Researcher: The site on this MULE transposase domain-containing protein from Macrosiphini mixes greasy side chains with charged residues and loop backbone. How can a 73-residue helical minibinder cover the former while satisfying the latter?

Target: MAYTYPWTSAESSMRKARRAHVPVLPETLNALGEMLEEQENLIQCKGHRFFQECIVDGNGQAHVMFACSEVINDVILNEGTELHADATFKVIPSMPKCRQLFIMHIIIQNHSVPICYIIMESKTQNAYLTVLTSFKSIFPNVKPSVIMTDYEVGLKNAFSIVYPDAILVSCWFHYVQASI

Starting binder: MKSFLEFLIEDIQGLTQILGRASEFSSSEELEEAKEEISEIIDKAEESGKISSEAAEELRRHFISGLEYFANR

The predicted pose of the binder on its target:
Amino acid sequence: MAYTYPWTSAESSMRKARRAHVPVLPETLNALGEMLEEQENLIQCKGHRFFQECIVDGNGQAHVMFACSEVINDVILNEGTELHADATFKVIPSMPKCRQLFIMHIIIQNHSVPICYIIMESKTQNAYLTVLTSFKSIFPNVKPSVIMTDYEVGLKNAFSIVYPDAILVSCWFHYVQASI
Amino acid sequence: MKSFLEFLIEDIQGLTQILGRASEFSSSEELEEAKEEISEIIDKAEESGKISSEAAEELRRHFISGLEYFANR
């Protein structure tokens, strides 16, 4: 055997006990959103809700947003009027109805701070417009001057509608290591 | 899908909580412990198949970078 079991017996018992008391995770994003709305204290970050909203777009598809307001507020309070947003990081979930985990970052002082995580059932322009409009409504003090995004046209268009004063640039530079 | 939801609920939330504590660090020891904790969470998610190696590398880079920003500003 190349490795041993990753837990001690005591740790394993504690994990089993916690799972026995945790509600069964729902099978759909709509059901997950309903559960999180009813139990808003279930998932917290620095004493505030981590789940922000379950958003239904114009095509009836659901998207679920998570963010830590304390992280966001901390970043924007320590900067001037100019912020960078990097909205190109995506992780593809294996769920049949989910298309991506959409992650937004603030770029600041040569650092990248993850600020928002959205499970999306679709990647259409309407879906992006819907979730970004919600994000702006929840966090109106996030006012990017530059938005770095990939070449996805629907996402670029949604950003330009929601943040019309921001300069949109394509994020080429990370792919320089594409032969990796 | 249950393993991906577990990743989001348990792992991403945990990573974000560590990130949110960084402004309160009083020593370089606390920063290094947080980097190790972030790396351990992501490593376990990668090893269990919850996320790809590419996603794990991106998450490590971004969360470590954010941690350093808060700790050093």

Modeller: Its first and third helices make most of the contacts. All structures and binding outcomes here are computed predictions, not assay measurements. Replacements are always in the binder, and the residues they touch are the target's unless I say otherwise.

Researcher: Take E6W, I12Y, L19I and E24Q together. In the first helix, Ile12 rests on Phe50 and Tyr117, while Glu6 grazes Leu25, Leu19 grazes Val71, Val113 and Pro114, and Glu24 grazes Lys46. Does this mutant bind more or less avidly?

Modeller: Far less avidly, the prediction says. The binder sits differently, with its Tyr12 against Phe89, Ile103, Pro114 and Tyr117 and hydrogen-bonded to His105. The ring may be too large for the original fit, though any of the replacements could contribute.

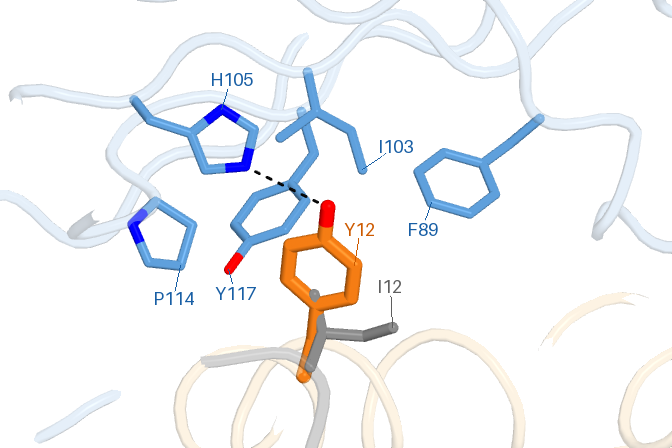
I12Y near target Phe89, His105 and Tyr117, with the old binder overlaid on the new pose; old side chains are gray, new ones orange and target residues blue. Throughout, dashed lines are the polar contacts of just the one model drawn; the text counts only contacts that most of the models share.

Researcher: The template, our best design so far, has Met1 brushing Ser94 and Met95. True or false: M1Y changes binding very little.

Modeller: False; predicted binding deteriorates. Tyr1 lies against Leu25, Pro26 and Met95, and these added contacts don't explain the loss.

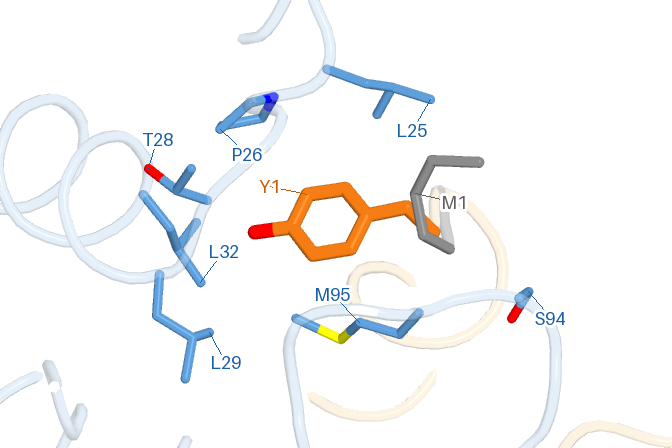
M1Y beside target Leu25, Pro26 and Met95.

Researcher: Binder Lys2 only skims Leu25. Which way does K2R move binding?

Modeller: Neither way, as modelled. Arg2 comes near the like-charged Arg19, but the replacement keeps the existing charge at a peripheral position, which probably makes it tolerable.

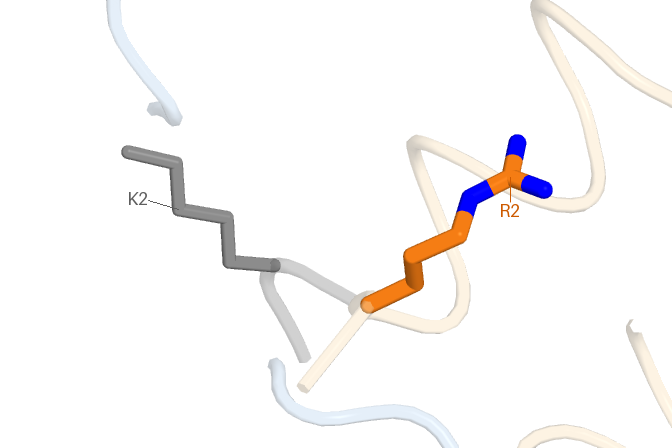
K2R, with the old binder overlaid on the new pose and no target residue close enough to draw.

Researcher: In the third helix, Phe70 presses on Val71, Asp74, Val75 and Val113. What's F70L likely to do?

Modeller: It is predicted to enhance binding, so this mutant becomes the template. Leu70 touches the same residues only lightly, while binder Arg73 now leans on Asp74. Perhaps the smaller side chain lets the helix end settle better.

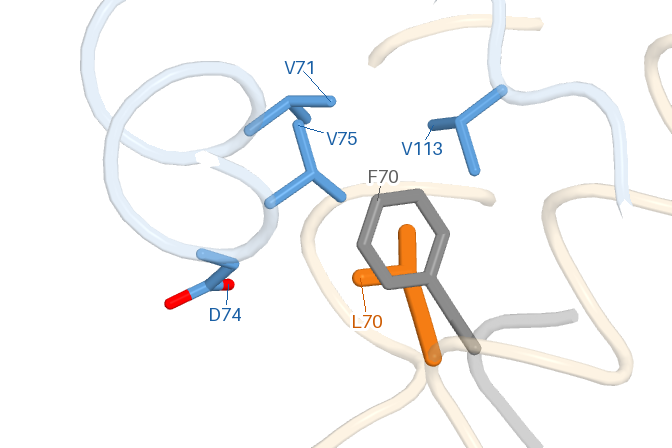
F70L among target Val71, Asp74, Val75 and Val113.

Researcher: Its neighbour Tyr69 spans Val75, Ile108, Gln109, His111 and Val113. Is Y69A harmful or helpful?

Modeller: Harmful, by the prediction. Ala69 keeps only Ile108 and His111, and binder Ser65 and Gly66 lose their hydrogen bonds to the Ser112 backbone. The ring probably both covers this patch and steadies the helix against the strand.

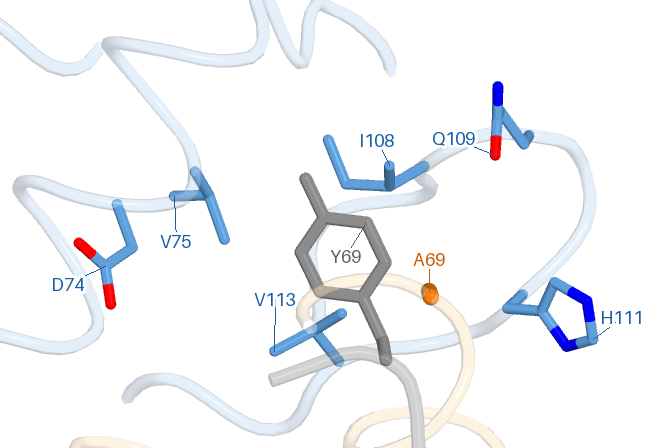
Y69A near target Ile108, Gln109, His111 and Val113.

Researcher: Do L8Q, I9A, G20K and E37K together favour or disfavour binding? Leu8 contacts Leu101, Ile9 contacts Val22 and Ile43, and Gly20 bonds through its backbone to Lys46. Glu37, in the second helix, has no lasting partner.

Modeller: They strongly disfavour it in the model. The binder shifts, Gln8 hardly reaches Leu101, Ala9 meets Phe66, and binder Gln13 loses its bond to the Gln44 backbone. Weakening the hydrophobic face is a plausible cause, as is putting Lys20 near Lys46.

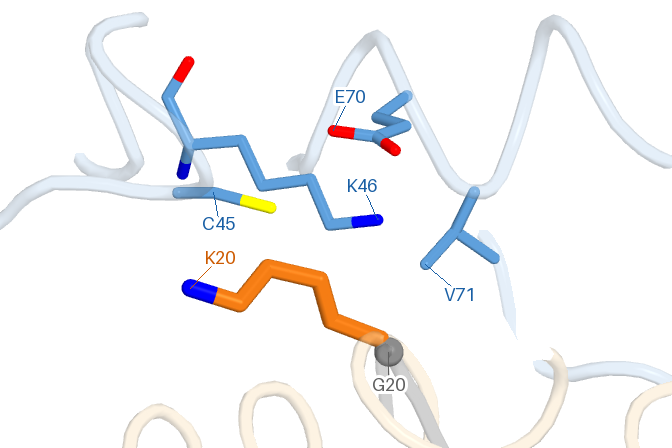
G20K near target Cys45, Lys46, Glu70 and Val71.

Researcher: Back on the template, Gly20 has that backbone bond to Lys46. After G20V alone, is binding more or less avid?

Modeller: Apparently neither; the computed binding is about the same. Val20 nestles against Cys45 and Lys46, perhaps making up for the lost bond.

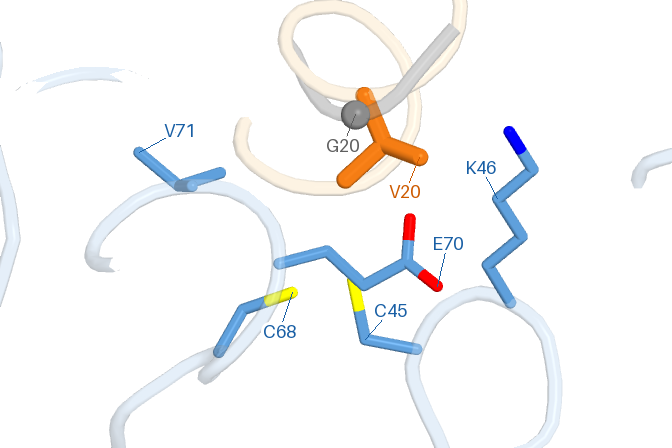
G20V beside target Cys45 and Lys46.

Researcher: Consider D11P, L19F, G20F and I41M. Asp11 forms a salt bridge with Arg19, Leu19 rests on Pro114, Gly20 bonds to Lys46, and Ile41 grazes Arg19. True or false: little changes.

Modeller: False; predicted binding deteriorates sharply. Phe20 gathers contacts from Cys45 to Val71, but the pose moves, the salt bridge goes, and binder Thr16 loses its bond to Tyr117. Proline lacks the amide hydrogen a helix needs, so Pro11 is a suspect, as is crowding by the new rings.

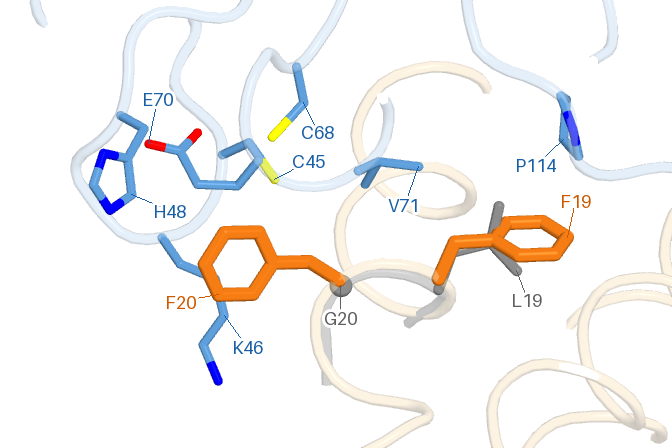
G20F and L19F near target Cys45, Lys46, Cys68, Val71 and Pro114.

Researcher: Binder Glu10 skims the stretch from Arg19 to Val22, and binder Arg21 skims Lys46. Which direction for E10F with R21E?

Modeller: Upward: modelled binding improves, and both enter the template. Phe10 lies on Val22, Leu25 and Ile43, a greasy patch that should suit a ring better than a carboxylate. Glu21 still hardly touches Lys46, but its charge may help, so the credit can't be divided.

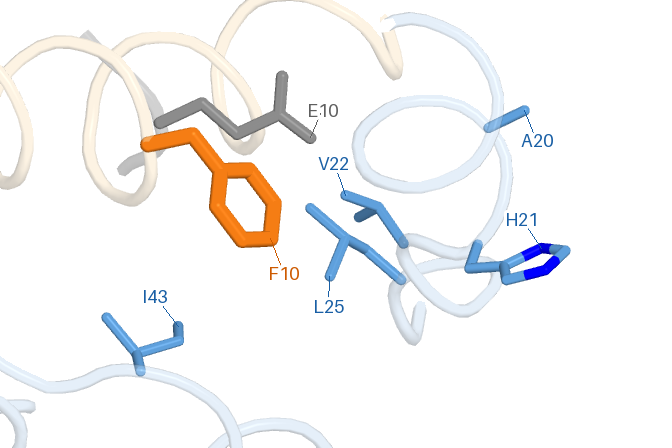
E10F near target Val22, Leu25 and Ile43.

Researcher: Binder Glu21 is close to Lys46, and Glu24 forms a salt bridge with it. What are E21R and E24R likely to do?

Modeller: Diminish binding greatly, according to the prediction. Arg21 finds no stable partner, and Arg24 puts positive charge beside Lys46. Turning attraction into repulsion is the likely cause.

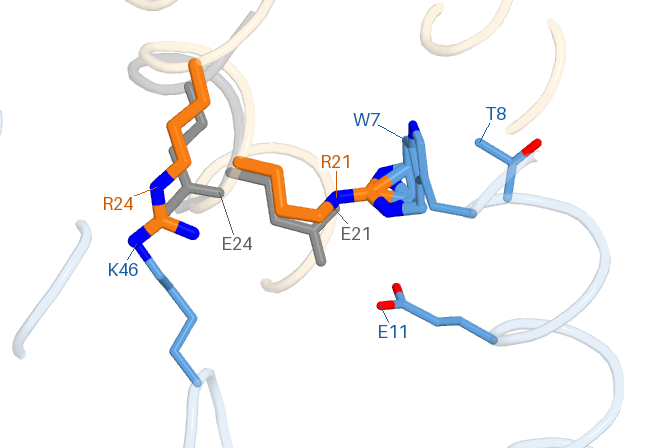
E21R and E24R, with target Glu11 and Lys46.

Researcher: Are L8V, G14R, T16N and Q17E harmful or helpful? Leu8 sits on Leu101 and Ile119, and Gly14 has no regular contact. Thr16 touches Cys45, Phe50 and Cys68 and bonds to Tyr117, while Gln17 bonds to the Lys46 backbone.

Modeller: Helpful in the model, and all are carried forward. Val8 adds Phe66, Asn16 and Glu17 preserve those hydrogen bonds, and binder Asp11 pairs with Arg19. Better nonpolar fit and another acid near Lys46 may outweigh placing Arg14 against the like-charged Arg15, but no replacement is isolated.

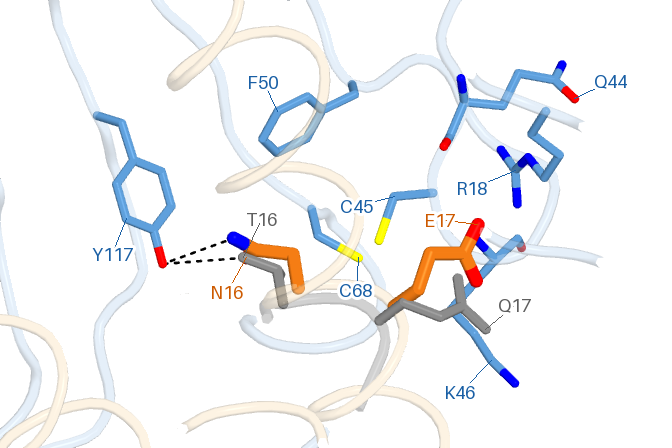
T16N and Q17E near target Cys45, Lys46, Phe50, Cys68 and Tyr117.

Researcher: Binder Glu36 makes no lasting contact, and Gly66 shares a backbone hydrogen bond with Ser112. Do E36V and G66K favour or disfavour binding?

Modeller: The prediction disfavours them heavily, and yields no trustworthy placement of the binder. New contacts therefore can't be read. I suspect lysine has no room where glycine lets the backbones meet, though E36V could matter too.

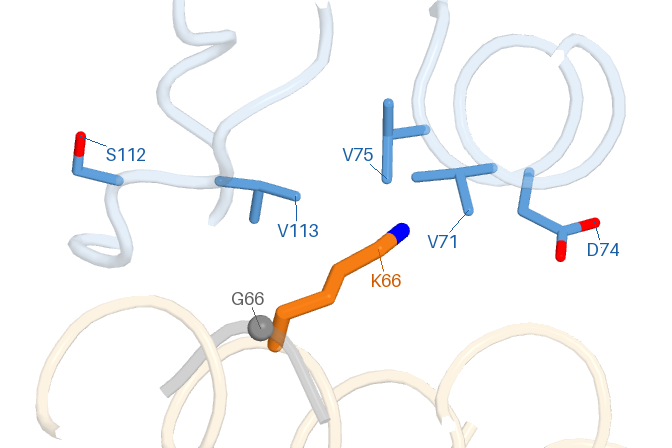
G66K, with target Val75, Ser112 and Val113.

Researcher: Binder Ile9 sits among Leu25, Leu32, Ile43 and Phe66, while Glu40 has no steady partner. More or less avid after I9V and E40Q?

Modeller: Neither; predicted binding looks unchanged. Val9 keeps the same neighbours and Gln40 stays unengaged, so the pocket seems to tolerate a slightly smaller side chain.

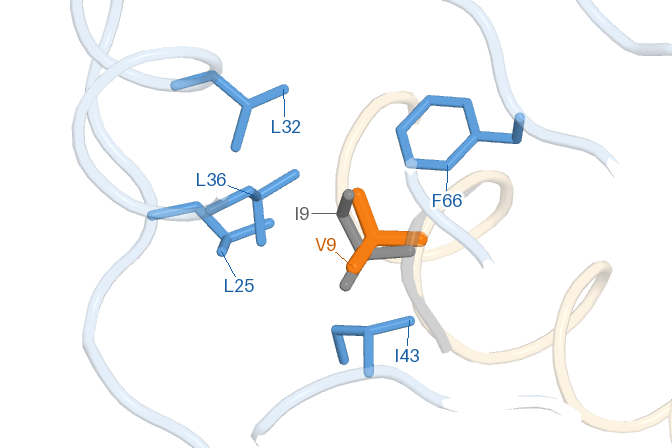
I9V among target Leu25, Leu32, Ile43 and Phe66.

Researcher: True or false: K2L, L19S, E68Y and Y69V change little. Lys2 brushes Val24, Leu19 rests on Val71, Glu68 brushes His111, and Tyr69 covers Ile108, Gln109, His111 and Val113.

Modeller: False; computed binding deteriorates. Leu2 gains Leu25, but Ser19 only grazes Val71, Tyr68 finds no firm contact, and Val69 misses Val113. Reduced hydrophobic cover may be responsible, which would agree with Y69A.

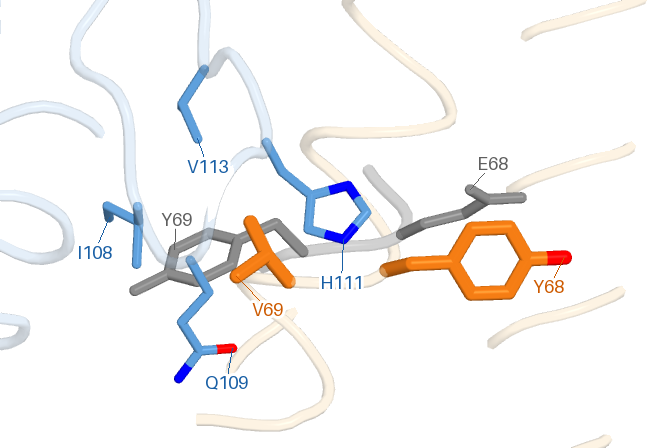
Y69V and E68Y near target Ile108, Gln109, His111 and Val113.

Researcher: Return to binder Ile9, among Leu25, Leu32, Ile43 and Phe66. Which way does I9L go?

Modeller: No clear change is predicted. Leu9 keeps Leu25 and Phe66, suggesting that aliphatic character matters more here than exact shape.

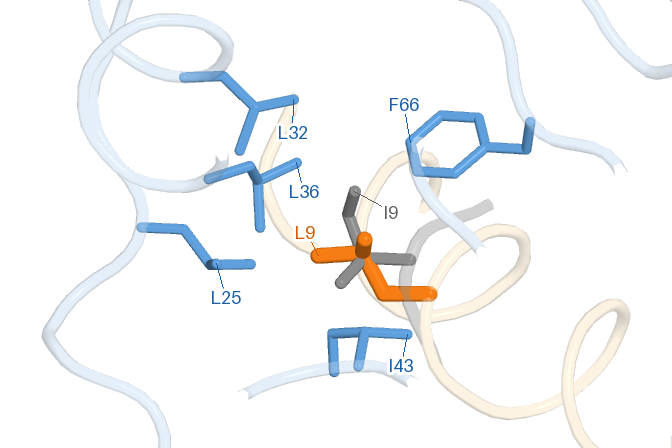
I9L with target Leu25, Leu32, Ile43 and Phe66.

Researcher: Binder Glu17 touches Cys45 and bonds to the Lys46 backbone. What's E17P likely to do?

Modeller: It is expected to diminish binding severely. Pro17 still touches Cys45, but the bond is gone and the pose shifts, separating binder Phe10 from Ile43 and binder Asp11 from Arg19. Proline probably distorts the helix that aligns them.

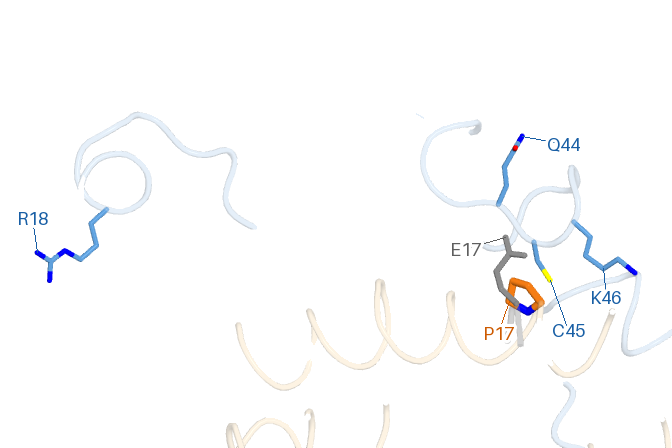
E17P near target Gln44, Cys45 and Lys46.

Researcher: Are V8L, E21R, H62F and Y69K harmful or helpful? Val8 contacts Phe66, Leu101 and Ile119, and Glu21 skims Lys46. His62 touches Phe89 and His105 and bonds to Ser112, while Tyr69 covers Ile108, Gln109, His111 and Val113.

Modeller: Very harmful, as modelled, and the binder shifts. Leu8 keeps the same partners and Arg21 still skims Lys46. Phe62 cannot bond to Ser112, and Lys69 bonds to Gln109 but loses Val113. A loosened third helix is plausible, though the reversed charge at 21 may contribute.

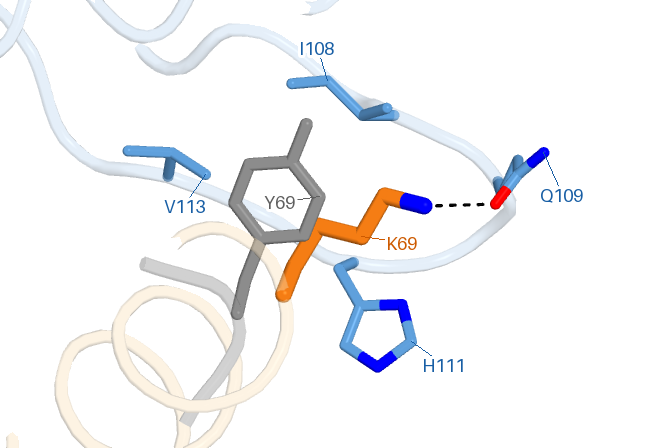
Y69K near target Ile108, Gln109, His111 and Val113.

Researcher: Which design comes out best overall?

Modeller: The template carrying L8V, E10F, G14R, T16N, Q17E, R21E and F70L. It is predicted to bind far better than the start, with a confidently modelled interface.

Final binder: MKSFLEFVIFDIQRLNEILGEASEFSSSEELEEAKEEISEIIDKAEESGKISSEAAEELRRHFISGLEYLANR

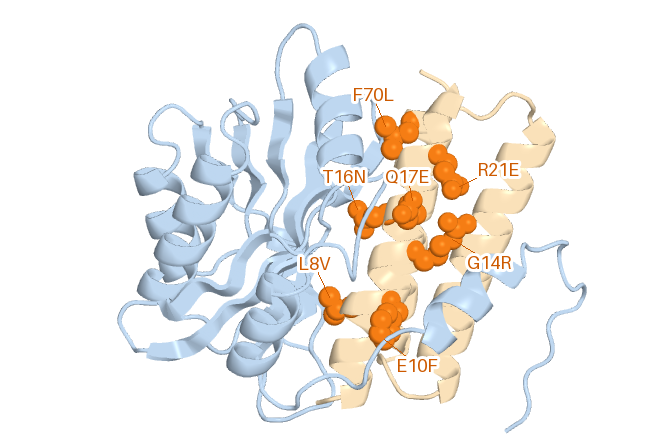
The final complex, with the target pale blue, the binder pale orange and side chains that differ from the start as orange spheres.

Researcher: What does this target want from a binder?

Modeller: The predictions favour an unbroken first helix with a hydrophobic face: Phe4, Leu5, Val8, an aliphatic residue at 9, Phe10 and Ile12, covering the target from Val22 and Ile43 across to Leu101 and Tyr117. Binder Gln13, Asn16 and Glu17 supply hydrogen bonds to the Gln44 backbone, Tyr117 and the Lys46 backbone. Acids suit binder position 11, facing Arg19, and positions 21 and 24, near Lys46.

On the third helix, they favour keeping His62, Ser65 and the tiny Gly66 against Ser112, Phe63 on Pro114 and Tyr117, and the Tyr69 ring across the Ile108 to Val113 patch. Leucine is preferred to phenylalanine at 70, with binder Arg73 pairing with Asp74.

They argue against proline in the first helix, positive charge near Lys46 and shrinking residue 69. Bulk at 12 or 66 and polarity at 8 also look risky, though that evidence comes only from combined replacements. Extra contacts alone don't ensure better predicted binding.